Engineer: The target is a Bacillaceae protein containing a sporulation initiation phosphotransferase B C-terminal domain. Its site is a helical surface of mixed nonpolar and charged side chains, which a 63-residue minibinder covers with two helices.

Target sequence: MVDRELLDCLRHSRHDWMNTIQILKGNIALGHIDRVDQIMDDAIRKSEHESRLSSLNVPSTAMFLLTFNWHSHWFYLDIEVSAKNVDCQSYEHCWYEILSSFTQELDKSVKPGKENQLLVTIHAYEEPYLEIDFQGELEQTERIENWLALFSNSGKCYLEDIVWNEKELLFVALNNK

Starting binder: QDVFDIEQEAFIVFLKVLKALLKKVKDEDGDGDDDEEEKREIAELMIEILEAFREAFEELEEQ

Predicted starting complex, target first:
């Protein structure tokens, strides 16, 4: 039973890779070499960051992020990880709580059908932290204000460097030592 | 978990090898028909390699 989610993850990854291969074959056959180069760069970058994410010892956070786009959302989630093989276990609870609750509120807050993109960057070195960069169109801004207020006070998990308007939302998430 | 990491690393290495082949196609910008025939031959090889890799993944799915 526990391995079922892992098998589903593996099958989805294989299907994504096979789709990428078919797109590459088609563009090579058409002589679209610049497009082929771009597709390869994007695929390599995505796979490298997913591998780094898996190496951080944050199983719930990693599974959440890796499977997020498998479900219907009003925005696309992209992942960047700055290093590999750093043990981030002590951040797992905070990162999962922030990411799961924020993305839930974001789905209720964005203007549907627009180009909405969320970049989650995990800075995994000496003092690990999350960086959030949303670009798109926010409609229900009161939801965003309320969510940000939950983490504005002192506690284990808190936010800094909050900058936002109707088209962008940026912050970092930190963990008290 | 280990299987996922191994297959993901294999995919990364595979794409990096193909990207190195693509770079040779781009770097060999030269004159005349001989360069275009070489580019076509490399493209056909890349397609054959991509197809072989796709078939390997498809066989894993059938397991």

What does F4I do to this binder?

Analyst: Every structure and every change in binding here is predicted, and none is measured. Each variant is compared with the parent, the best design so far. Binder F4, early in the first helix, rests on target C9 and L10. The swap makes no real difference in silico. Isoleucine keeps target L10 and trades C9 for L6, apparently an even exchange of nonpolar contacts. The parent stays.

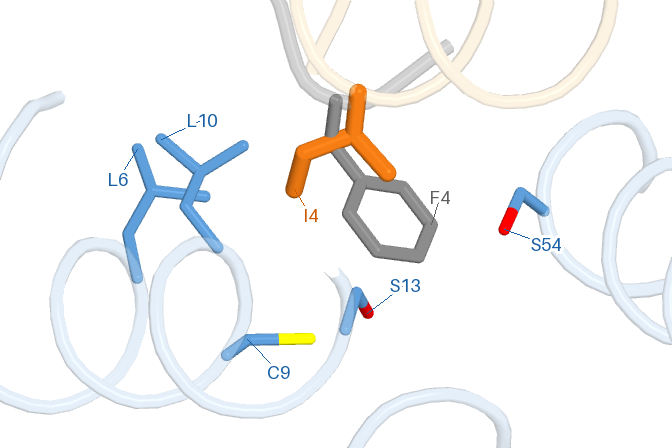
F4I near target L6, C9 and L10, with the old side chain gray, the new one orange and target residues blue. Only one of the repeated predictions is pictured each time, with dashes for its possible hydrogen bonds; only those that persist from model to model count as bonds in the text.

Engineer: What about F4S with K19A?

Analyst: Along with that same ring, this replaces binder K19, which forms salt bridges with target D37 and D41 and leans on M40. The variant underperforms in silico and has no reliable bound arrangement. Lost packing or lost charge pairing could each explain it.

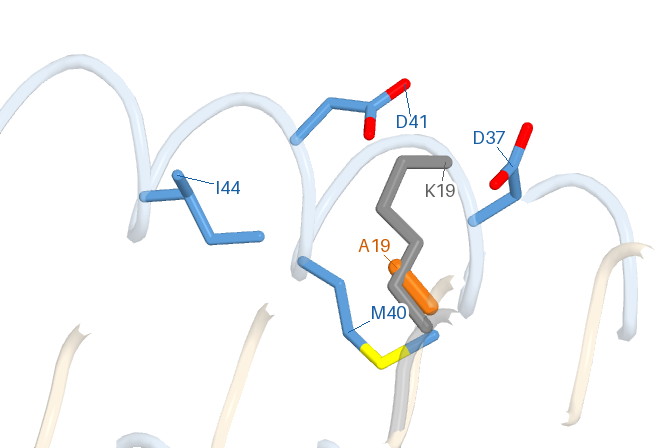
K19A beside target D37, M40, D41 and I44.

Engineer: And Q8K?

Analyst: Binder Q8 lies against target W17, E50 and S51, hydrogen bonding to E50. The variant ties by the score and is not kept. Lysine forms a salt bridge with target E50 and touches W17 and S47. The cost of partly burying a charge may cancel the benefit of pairing it.

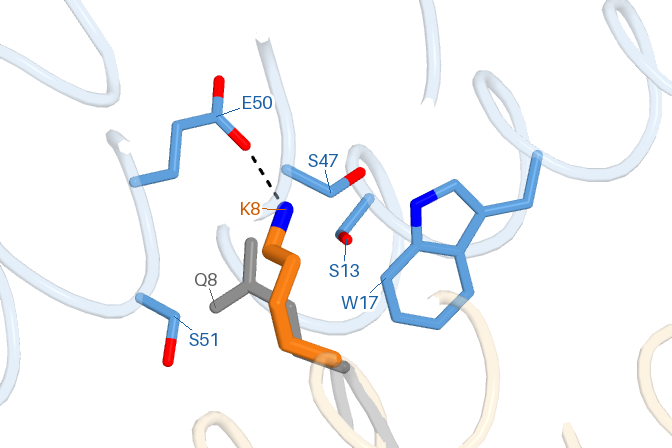
Q8K among target W17, S47, E50 and S51.

Engineer: How does F11L fare?

Analyst: Binder F11, in the first helix, sits against target W17. The swap is predicted to destabilize the complex, and the binder's placement becomes uncertain. Leucine is still hydrophobic, so the size or flat face of the aromatic ring probably matters against tryptophan.

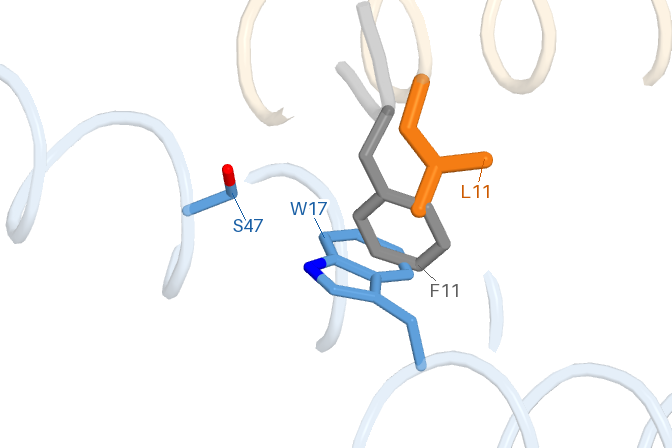
F11L next to target W17 and S47.

Engineer: What happens with Q1E and L50Q?

Analyst: Binder Q1 only grazes target L6, while binder L50, in the second helix, nestles against target I21, L24 and K25. The pair is inferior by the score, with no dependable model of the complex. A polar amide in a largely nonpolar patch is the likelier cause, though neither swap is tested alone.

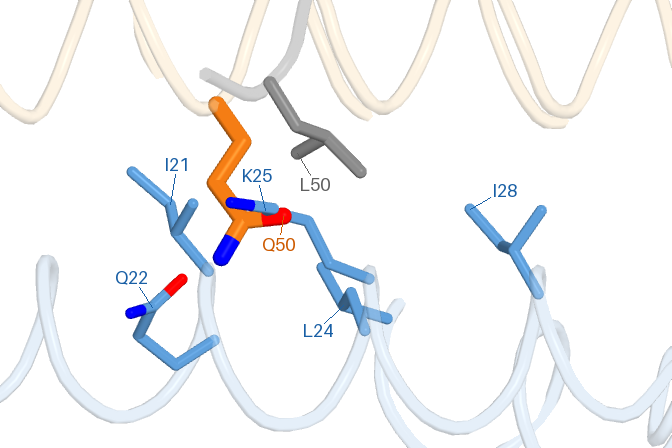
L50Q laid onto the parent's pose, near target I21, L24 and K25.

Engineer: And I12L with G30A?

Analyst: Binder I12 contacts target S47 and E48, and binder G30 is in a loop with no lasting contact. The variant is level with the parent in silico, so both swaps are left behind. Leucine also reaches target I44, but the two similar side chains seem to serve equally well.

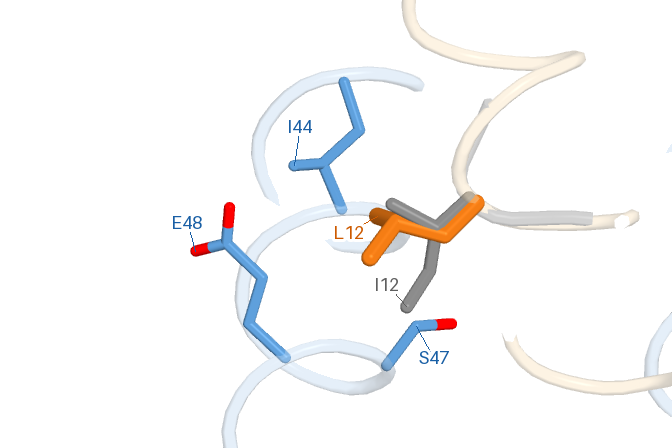
I12L alongside target I44, S47 and E48.

Engineer: What does F4W do?

Analyst: The parent's phenylalanine touches target C9 and L10. This swap is predicted to stabilize the complex, and the variant becomes the parent. Tryptophan keeps target L10, extends to E50, S51 and S54, and hydrogen bonds to S13. Elsewhere, binder D5 and Q8 gain hydrogen bonds to target S54 and W17, respectively. The larger ring probably helps by spanning separate stretches of the target and offering an NH donor, which phenylalanine and isoleucine side chains lack.

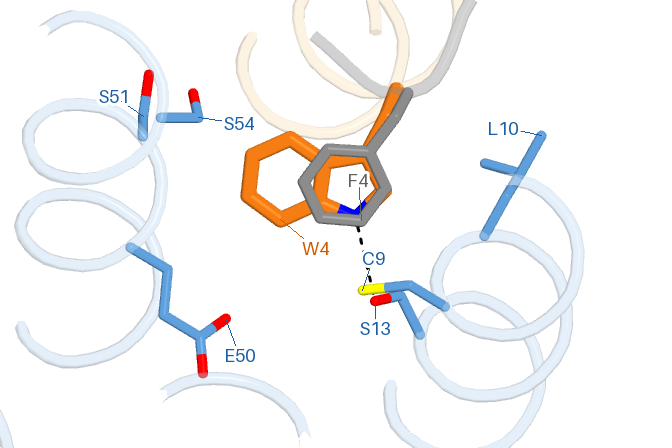
F4W among target C9, L10, S13, E50, S51 and S54.

Engineer: How about I47V with R54I?

Analyst: Both are in the binder's second helix. I47 touches target K25, I28 and A29, and R54 lies across target M18, I21 and Q22, close to the like charge of K25. Predicted binding is essentially unchanged, and the parent stays. Valine loses target A29, while isoleucine keeps arginine's packing partners without the repulsion. The effects may cancel, or both may be small.

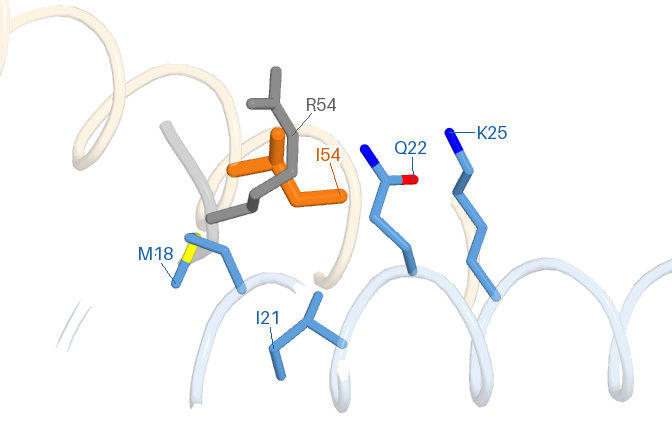
R54I near target M18, I21, Q22 and K25.

Engineer: And F57L?

Analyst: Binder F57, late in the second helix, contacts target R14, W17 and M18. The variant outperforms the parent in silico by a wide margin and replaces it. Leucine retains target W17 and M18 but drops R14. Farther off, binder V25 gains target I33, and binder K19 stops packing against target D41. These contacts do not explain so large a gain, although a smaller side chain might let the helices settle more comfortably.

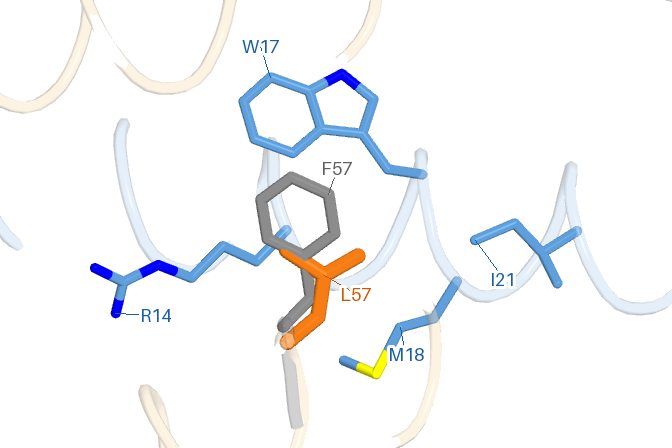
F57L beside target R14, W17, M18 and I21.

Engineer: What comes of M46R with E51A?

Analyst: Binder M46 rests on target I28, and binder E51 forms a salt bridge with target K25. Together the swaps are predicted to destabilize the complex severely, and no trustworthy pose emerges. One puts a charge against a nonpolar residue and the other removes a charge partner, so either could be responsible.

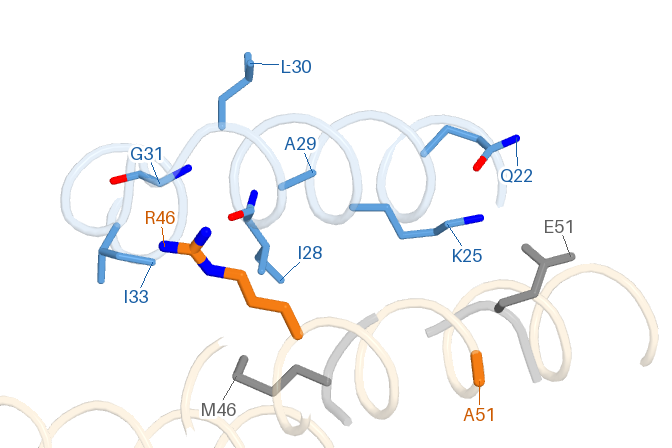
M46R and E51A laid onto the parent's pose, near target K25, I28 and A29.

Engineer: What about K16Y?

Analyst: Binder K16 lies on target I44 and forms a salt bridge with E48. By the score, the variant is inferior. Tyrosine still touches target I44 and now hydrogen bonds to E48, which suggests that a neutral hydroxyl is a poor substitute for a positive charge here.

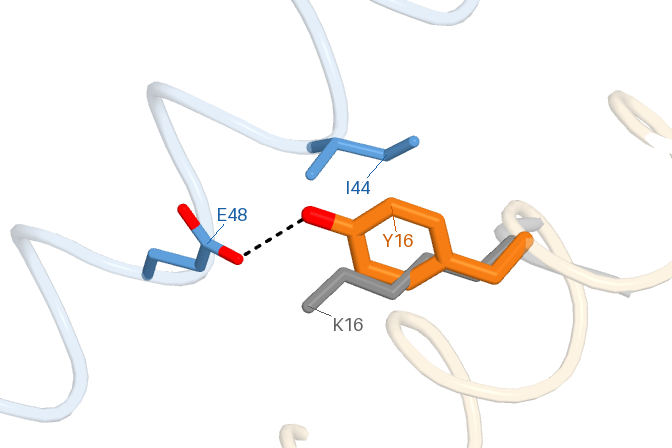
K16Y next to target I44 and E48.

Engineer: And W4V with L18F?

Analyst: In this parent, binder W4 contacts target C9, L10, E50, S51 and S54 and hydrogen bonds to S13. Binder L18 touches target M40. The variant underperforms badly in silico. Valine reaches only target L6 and L10, and the hydrogen bonds that arrived with tryptophan disappear. Phenylalanine keeps target M40 and adds I28. Losing tryptophan is the likely cause, but a cost from L18F cannot be excluded.

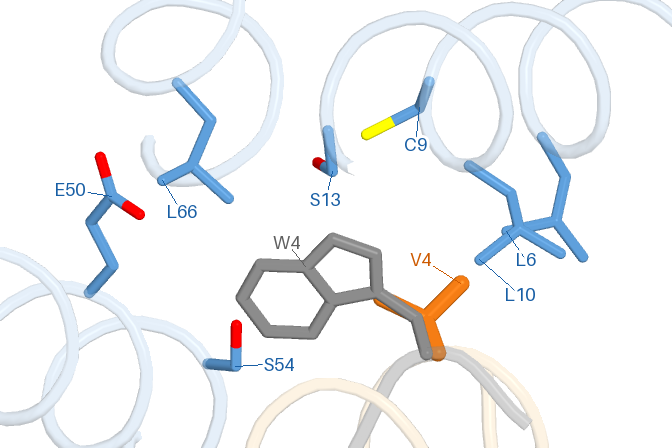
W4V among target L6, C9, L10, S13, E50 and S54.

Engineer: How does F11L behave in the parent carrying W4 and L57?

Analyst: Binder F11 still leans on target W17. The variant is far inferior by the score, and again the binder has no convincing placement. A loss in both backgrounds suggests that gains elsewhere do not make this ring dispensable.

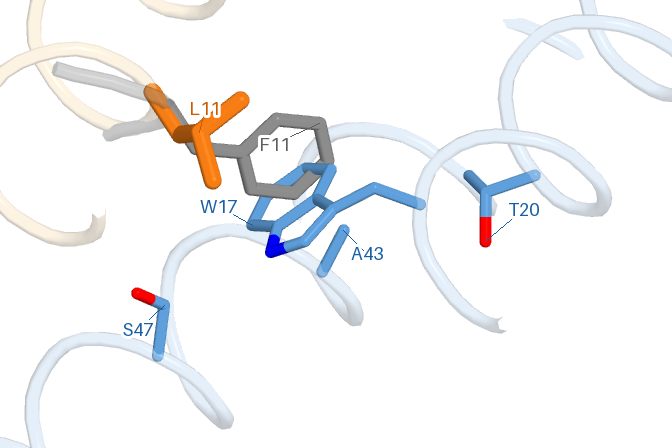
F11L near target W17, T20, A43 and S47.

Engineer: And I47V by itself?

Analyst: Binder I47 touches target K25, I28 and A29. Shortening it is neutral in silico, and the parent keeps isoleucine. Valine holds target K25 and I28, so the contact with A29 appears to contribute little.

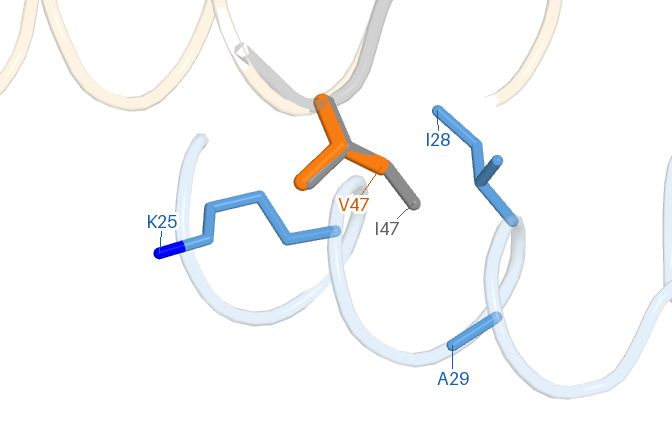
I47V beside target K25, I28 and A29.

Engineer: What do D5E and Q8L do together?

Analyst: Binder D5 hydrogen bonds to target S54. Binder Q8 hydrogen bonds to target W17 and E50 and lies against W17 and S47. The pair is predicted to stabilize the complex, giving a new parent. Glutamate keeps the bond to target S54 and adds packing there, while leucine fits against target W17, S47, E50 and S51. Binder E61 also gains a hydrogen bond to target H15. Nonpolar packing may be worth more than glutamine's hydrogen bonds, which compete with water, but neither swap can be credited alone.

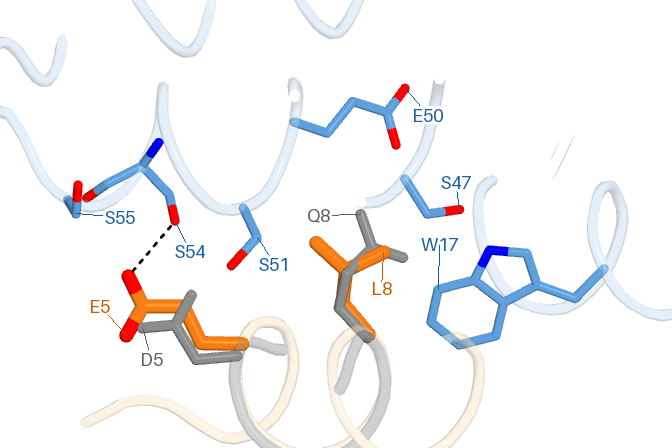
Q8L and D5E among target W17, S47, E50, S51 and S54.

Engineer: How about D31N with L50M?

Analyst: Binder D31 is a loop residue without a steady partner on the target, and binder L50 sits on target I21, L24 and K25. The score scarcely separates variant from parent, so the parent stands. Asparagine makes no lasting contact either. Methionine keeps leucine's partners and adds target I28, while some contacts elsewhere shift or lapse. Set beside the glutamine variant, this suggests that the position tolerates different shapes provided they are nonpolar.

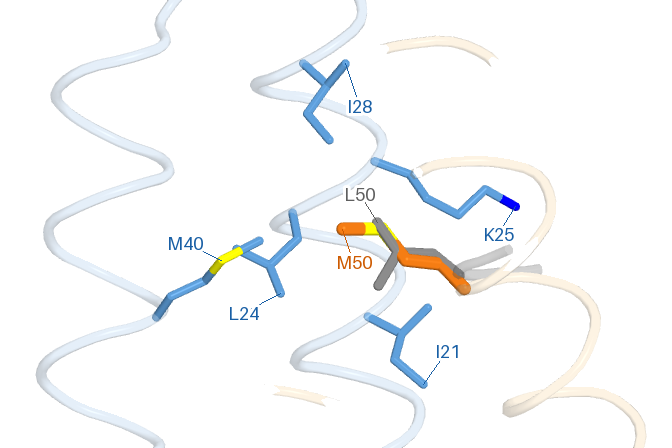
L50M near target I21, L24, K25 and I28.

Engineer: Which design comes out best overall?

Analyst: The one carrying F4W, D5E, Q8L and F57L. It far outperforms the starting binder in silico, and its interface is predicted with confidence.

Final binder: QDVWEIELEAFIVFLKVLKALLKKVKDEDGDGDDDEEEKREIAELMIEILEAFREALEELEEQ

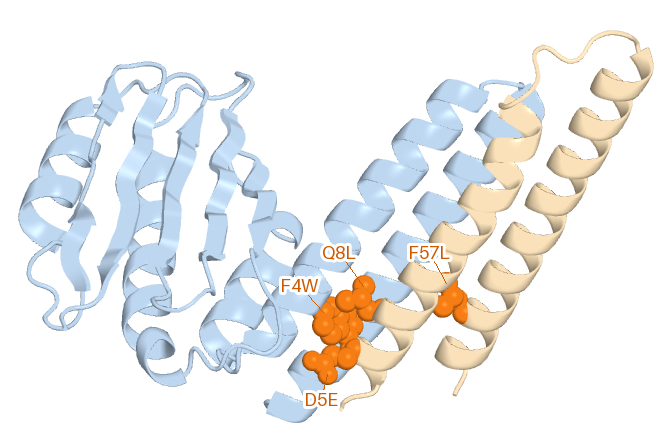
The whole final complex, with the target pale blue, the binder pale orange and the side chains changed by F4W, D5E, Q8L and F57L as orange spheres.

Engineer: So what does this target want from a binder?

Analyst: The predictions favor a nonpolar cluster around target W17: an aromatic ring at binder position 11, leucine rather than phenylalanine at 57, and leucine at 8, at least when paired with glutamate at 5. At binder position 4 they favor tryptophan, which spans target L10 and S54 and hydrogen bonds to S13. Binder position 50 suits leucine or methionine against target I21 and L24.

Around that core, they favor complementary charges, most clearly binder K16 against target E48. Binder K19 facing target D37 and D41, and binder E51 facing target K25, fit the same pattern, though that evidence comes from paired swaps.

The predictions argue against leucine at binder position 11 and tyrosine at 16. Less directly, they discourage small side chains at 4 and polar or charged ones at 46 and 50. Extra contacts alone are a poor guide, since several variants add them without improving predicted binding.